Researcher: How can a small helical binder grip a surface where acidic side chains and backbone polar groups lie among tyrosines and leucines? Whatever polar group it covers loses water and needs a new partner. The target is the ferredoxin subunit of a non-heme iron oxygenase from Alphaproteobacteria.

Target sequence: MWVKVLDSSELADGEMAGAQVGELAFALFRVDGAVFATSNICTHQYALMTDGYFDGALIECPLHQALFDVKTGAVIEGPTDKALTCFPAEEREDGIYVRLD

Starting minibinder, 76 residues: RRLSRRERREFYRHLREFRRQVRDLYEEFYERNGGNEPISPDDMTPEQREEFRRVHREIRRIKREFRRIRRRYFGR

Co-folded model of the target and the binder:
Amino acid sequence: MWVKVLDSSELADGEMAGAQVGELAFALFRVDGAVFATSNICTHQYALMTDGYFDGALIECPLHQALFDVKTGAVIEGPTDKALTCFPAEEREDGIYVRLD
Amino acid sequence: RRLSRRERREFYRHLREFRRQVRDLYEEFYERNGGNEPISPDDMTPEQREEFRRVHREIRRIKREFRRIRRRYFGR
């Protein structure tokens, strides 16, 4: 099931934005024109990833600086060893969509 | 984007301050509501969720200021 999470104008290249659908919190990233989506909840402790620092490729959790690749969710640097959950994301004429399930 | 050595030093000072401000607000929230133990989203009471929303409004203000600063150095 695909749901719209952002307008395209809400996500500039090299930037990130948070989105909420029901109880699910998403972090959206644009890298070289392509969109990527992860959970917005850090896997170490509850903190929103979009409150951290995004350098254009890696997202840093604001609490203990766990560092993740935004395309794959892979842990680059601890303290956690759990990857961020990634969701298929696609940009359409009327916005950015994420696939749930 | 390529920064001069001076620009890089200035930007990283702002980044350190941004990191500190946001971390301090998260840590203060946890100290009031569970000490240094992590609070799972599933474990928050409605009152704690509301408190977090108030804290997050302040975090959003800090993020807006940092975005303005970052734009000075990177145009985004």

Modeller: The binder lays two helices and their connecting loop across that surface. All the structures and binding outcomes here are computed, not measured. Each round is compared with the baseline, the best design up to that point.

Researcher: What does Y26H do, in the binder's first helix?

Modeller: It is predicted to diminish binding greatly. The binder's Tyr26 rests against the target's Ala47, Asp51 and Pro62, and hydrogen-bonds to Asp51 and the Leu48 backbone. With histidine, no reliable bound arrangement emerges. Its shorter side chain probably cannot reach the same partners. Tyrosine stays.

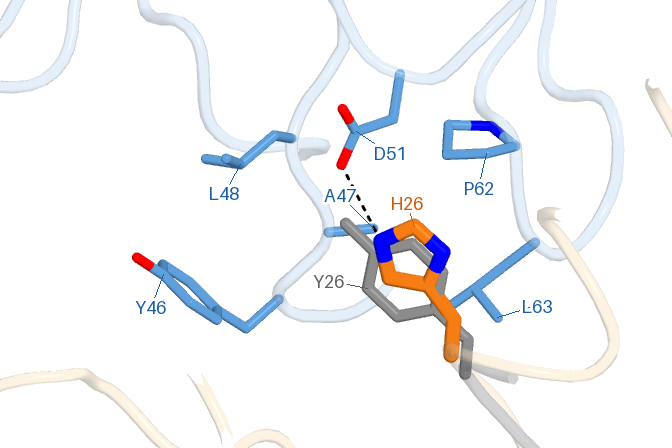
Y26H near the target's Ala47, Leu48, Asp51 and Pro62, with the old side chain gray, the new one orange and target residues blue. In every panel, a dashed line is a polar contact in that particular model; a bond that most other predictions lack is treated as absent in the text.

Researcher: And Y26F at the same position?

Modeller: Predicted affinity is much lower, and the binder's placement is again uncertain, so the change is dropped. Phenylalanine keeps the ring and lacks only the hydroxyl. That suggests the hydrogen bonds to the target's Leu48 and Asp51 are central, and a greasy ring alone leaves those polar groups unsatisfied.

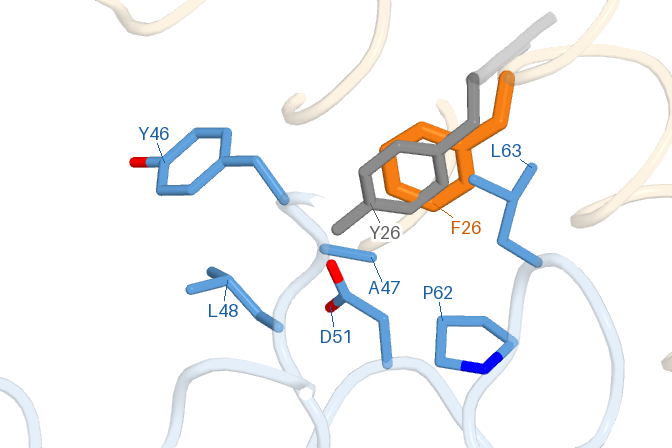
Y26F beside the target's Leu48, Asp51 and Pro62.

Researcher: What about I39H, in the connecting loop?

Modeller: This is predicted to boost binding, and it enters the baseline. Isoleucine only grazes the target's Tyr46, whereas histidine hydrogen-bonds to the backbone of the target's His44. Nearby, the binder's Glu37 replaces Pro38 against the target's Gln45, and Pro38 gains a backbone-to-backbone hydrogen bond with the target's Tyr46. A polar side chain seems to help seat the loop along this stretch of backbone.

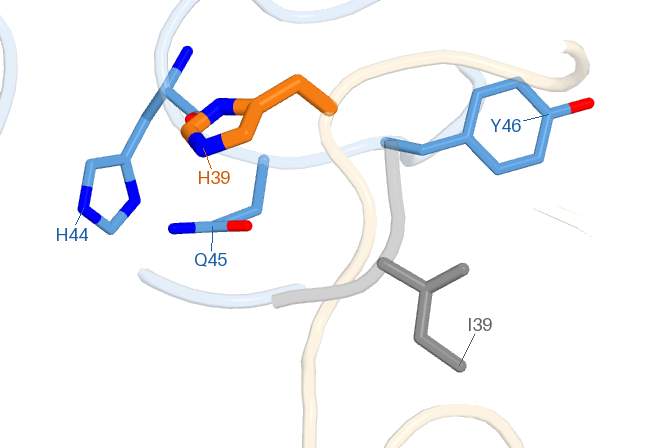
I39H by the target's His44, Gln45 and Tyr46, with the old binder laid onto the new pose.

Researcher: How does Y26W+R76M fare, reaching from the first helix to the binder's tail?

Modeller: Predicted affinity falls steeply, with no trustworthy complex, and neither change is kept. The binder's Arg76 only skims the target's Asp13, Gly14 and Glu15. Tryptophan is the likelier cause, since it is bulkier than tyrosine and lacks the hydroxyl, like the other replacements there. The pairing leaves that unproven.

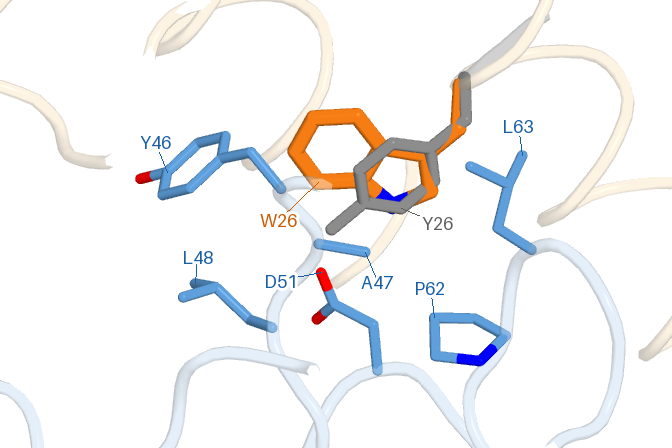
Y26W among the target's Ala47, Leu48, Asp51, Pro62 and Leu63.

Researcher: What happens with L15Y, in the first helix?

Modeller: It is predicted to diminish binding, so leucine stays. Both side chains lie against the target's Tyr53. Tyrosine adds a hydrogen bond to the target's Glu60, and the binder's Arg23 gains contact with the target's Leu63. Those additions don't explain the decline, though a large ring may fit this spot less comfortably.

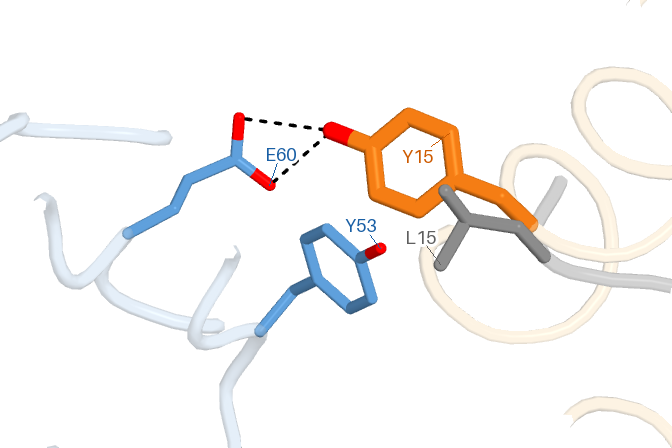
L15Y next to the target's Tyr53 and Glu60.

Researcher: Take Y30Q+K63M, with a change in each helix.

Modeller: Predicted affinity is far lower, and the baseline stands. The binder's Tyr30 hydrogen-bonds to the target's Tyr46 backbone and leans on Leu63; glutamine trades these for a hydrogen bond to Gln45. The binder's Lys63 forms a salt bridge with the target's Asp51 and a hydrogen bond to the Thr50 backbone. Methionine still touches Asp51 but can make neither bond. Some extra packing on the target's Tyr46 and Leu48 apparently cannot compensate, and either change could be responsible.

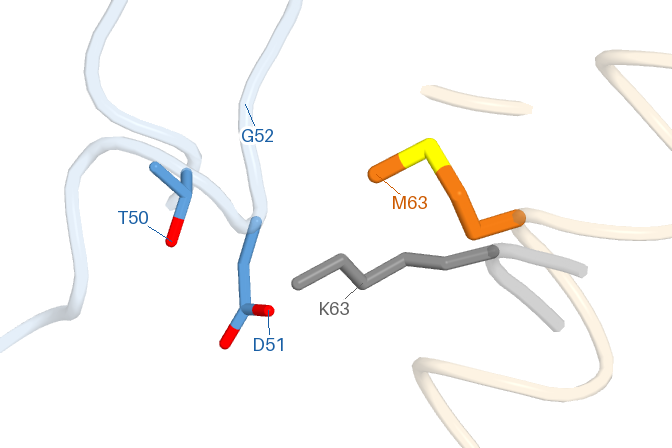
K63M facing the target's Thr50, Asp51 and Gly52.

Researcher: What comes of F18W+E27Q, both in the first helix?

Modeller: The pair is predicted to diminish binding and is set aside. In the baseline, the binder's Phe18 just brushes the target's Asp51 and Gly52. Tryptophan presses on Gly52 and Tyr53, while the binder's Phe11 and Phe66 lose their contact with that tyrosine, so the larger ring may crowd its neighbours. Binder position 27 hardly meets the target's Leu63 either way, but its effect isn't isolated.

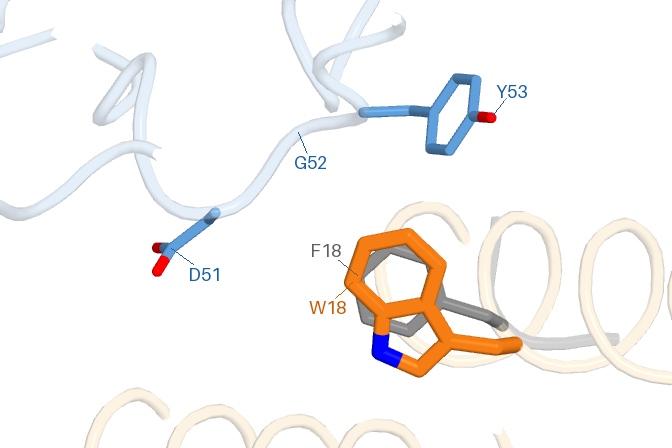
F18W near the target's Asp51, Gly52 and Tyr53.

Researcher: Back in the loop, what does P38I do?

Modeller: Predicted affinity is higher, and Ile38 joins His39 in the baseline. Isoleucine preserves the backbone hydrogen bond with the target's Tyr46 and adds side-chain packing against it. The binder's Tyr30 also gains contact with the target's Gln45, although the binder's Glu37 and His56 lose packing on the target's Gln45 and Asp51, respectively. Covering the aromatic ring with a branched hydrophobic group plausibly outweighs those losses.

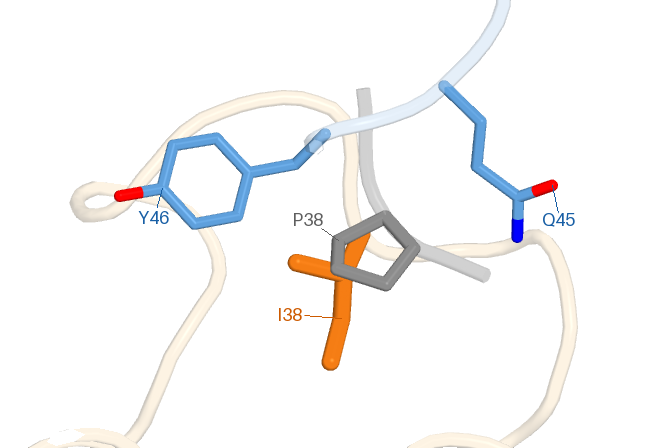
P38I beside the target's Gln45 and Tyr46.

Researcher: And F52K, in the second helix?

Modeller: It is predicted to diminish binding sharply, so phenylalanine remains. Both residues touch the target's Tyr46, so the difference probably lies in the quality of that contact. A flexible chain with a charged tip is a poor substitute for a flat ring among the binder's hydrophobic Ile38, Pro41 and Met44.

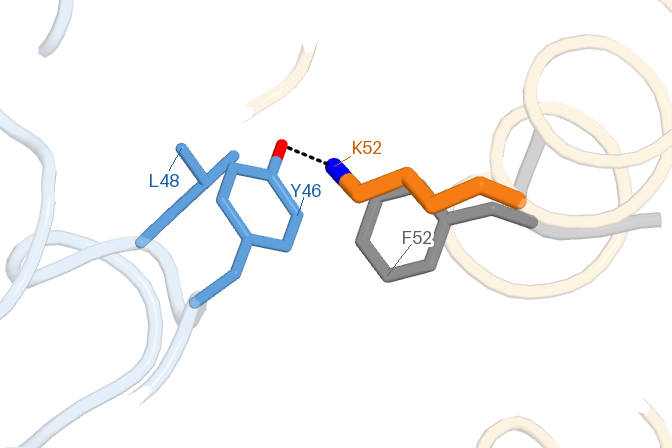
F52K near the target's Tyr46 and Leu48.

Researcher: How about F18Y, in the first helix?

Modeller: Predicted affinity is essentially unchanged, and the baseline keeps phenylalanine. Tyrosine turns a glancing contact into hydrogen bonding with the backbone of the target's Asp51 and Gly52. That may only repay the cost of taking those groups away from water.

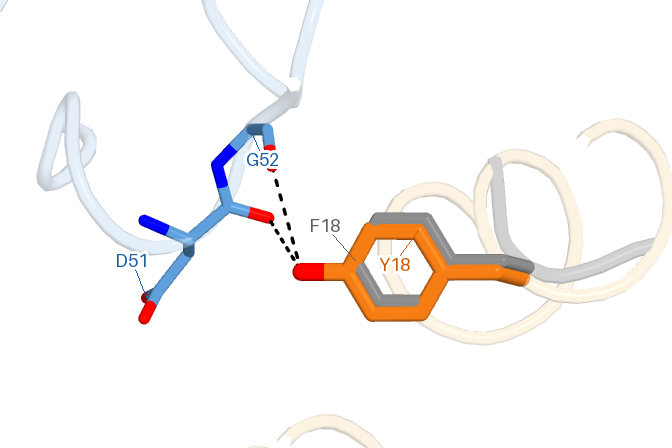
F18Y by the target's Asp51 and Gly52.

Researcher: What does E27V do, further along that helix?

Modeller: It leaves predicted binding about level and isn't adopted. Valine, like glutamate, scarcely reaches the target's Leu63. The position seems too peripheral for a small hydrophobic side chain to bury anything useful.

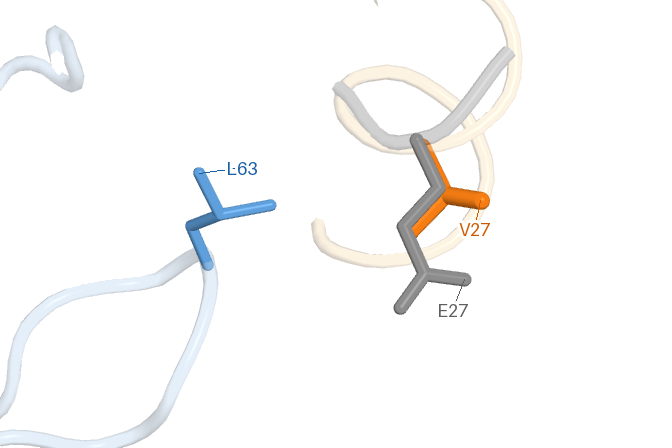
E27V near the target's Leu63.

Researcher: And R70L, toward the end of the second helix?

Modeller: Predicted affinity holds steady, so arginine stays. It only fringes the target's Gly14, Glu15 and Phe54 in this model, and leucine makes similarly faint contact with the target's Tyr53. Little appears to be lost or gained.

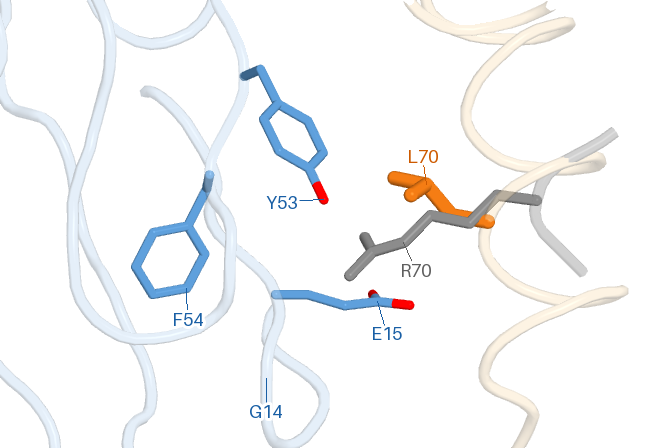
R70L near the target's Gly14, Glu15, Tyr53 and Phe54.

Researcher: What follows from R19D, in the first helix?

Modeller: Predicted affinity drops a long way, and the change is discarded. The binder's Arg19 forms a salt bridge with the target's Glu60, whereas aspartate puts a negative charge near that same carboxylate. Swapping attraction for repulsion is the likely cause, despite added contact between the binder's Tyr26 and the target's Leu63.

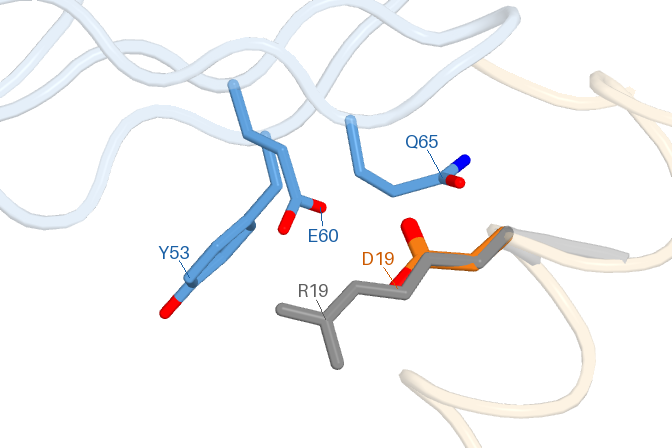
R19D facing the target's Tyr53, Glu60 and Gln65.

Researcher: How does N36P+Y73L turn out, in the loop and second helix?

Modeller: There is no appreciable shift in predicted binding, and the baseline carries on without them. Proline gives up the hydrogen bond from the binder's Asn36 to the target's Gln45, while binder position 73 has no lasting target contact with either residue. The binder's Phe18 settles against the target's Gly52. The lost bond may be dispensable, or offset elsewhere.

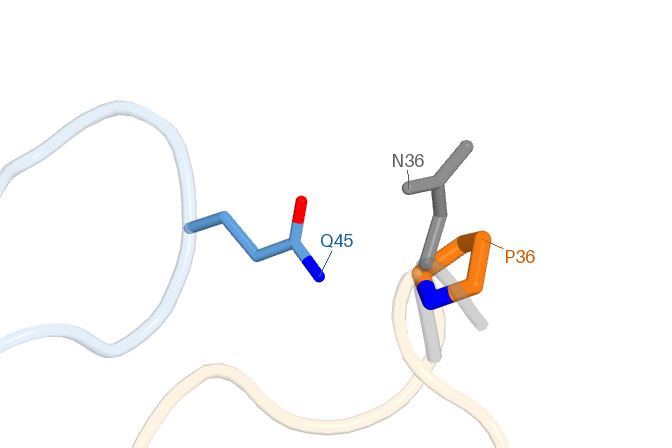
N36P beside the target's Gln45.

Researcher: What about L15V+E37I, in the first helix and loop?

Modeller: Together they are predicted to boost binding, and both enter the baseline. Valine retains leucine's contact with the target's Tyr53. The binder's Arg19 now also lies against that ring, and its Val22 meets the target's Asp51. Binder position 37 makes no persistent target contact before or after. A smaller residue at 15 may let the helix sit closer, which fits the result for tyrosine, but removing an acid near an acidic target could also help. Neither change can take sole credit.

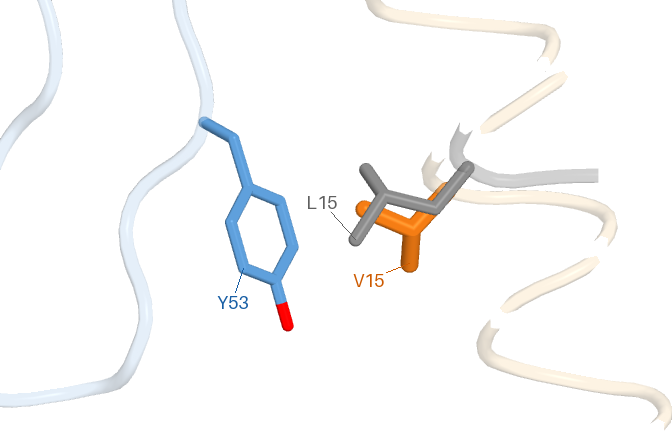
L15V against the target's Tyr53.

Researcher: What does R70Y do, in the second helix?

Modeller: Predicted affinity stays much the same, and arginine is retained. In the current baseline, the binder's Arg70 forms a salt bridge with the target's Glu15; tyrosine rests against that glutamate instead. Taken with the leucine result, this suggests a tolerant edge position where charge contributes little.

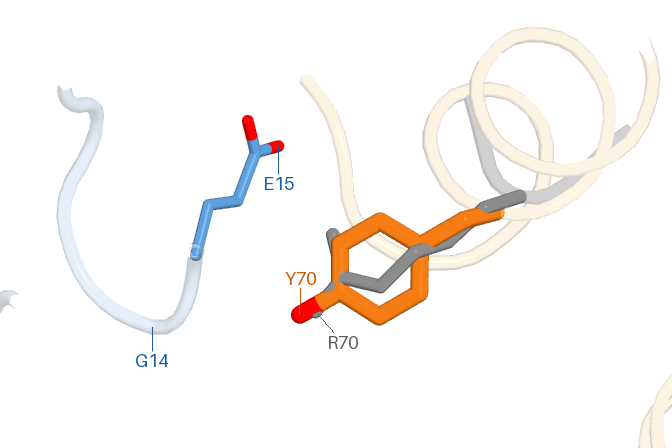
R70Y near the target's Gly14 and Glu15.

Researcher: And M44F+H56R, in the loop and second helix?

Modeller: They are predicted to diminish binding, and neither is kept. Phenylalanine touches the target's Tyr46 as methionine does. Arginine maintains histidine's contact with the target's Leu48 and replaces its hydrogen bond to Asp51 with a salt bridge. The contacts offer no clear reason for the decline. Either larger side chain might fit poorly.

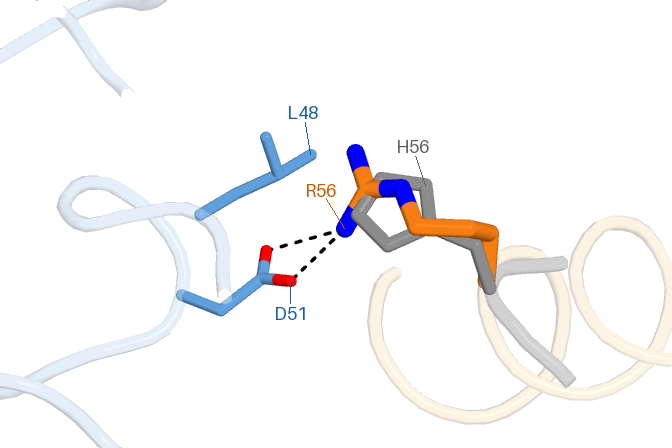
H56R by the target's Leu48 and Asp51.

Researcher: Which design comes out best overall?

Modeller: The one carrying L15V+E37I+P38I+I39H. Its predicted affinity is far higher than the starting design's, and its interface is modelled with confidence.

Final sequence: RRLSRRERREFYRHVREFRRQVRDLYEEFYERNGGNIIHSPDDMTPEQREEFRRVHREIRRIKREFRRIRRRYFGR

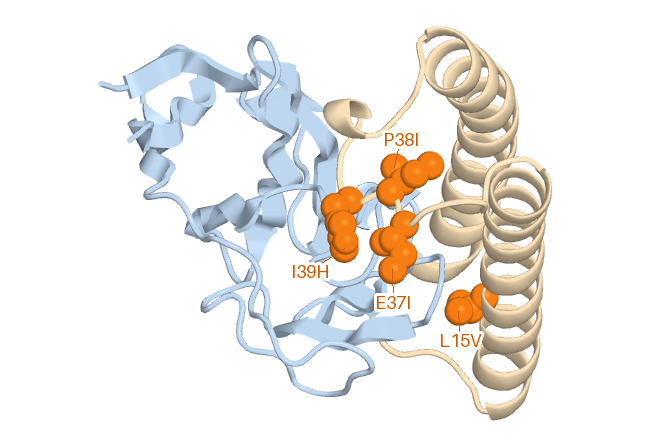
The whole final complex, with the target pale blue, the binder pale orange and side chains that differ from the start as orange spheres.

Researcher: So what does this target want from a binder?

Modeller: At the centre, the predictions favor tyrosine at binder position 26, packing on the target's Ala47 and Pro62 while bonding to Asp51 and the Leu48 backbone. The binder's His56 and Lys63 also engage Asp51, and its Tyr30 bonds to the target's Tyr46 backbone. These look worth preserving, though each was changed only as part of a pair.

Around the target's Tyr46, they favor hydrophobic cover from the binder's Ile38 and Phe52, alongside Pro41 and Met44, with His39 reaching the target's His44 backbone. Near the target's Tyr53 and Glu60, they favor a compact hydrophobic residue at binder position 15 and arginine at 19. Binder positions 27 and 70 appear more forgiving.

The predictions argue against replacing the binder's Tyr26, facing the target's Glu60 with an acid, putting lysine at binder position 52, or adding bulky rings beside the target's Tyr53. An extra hydrogen bond or salt bridge does not by itself ensure higher predicted affinity; the side chain that makes it probably has to fit as well.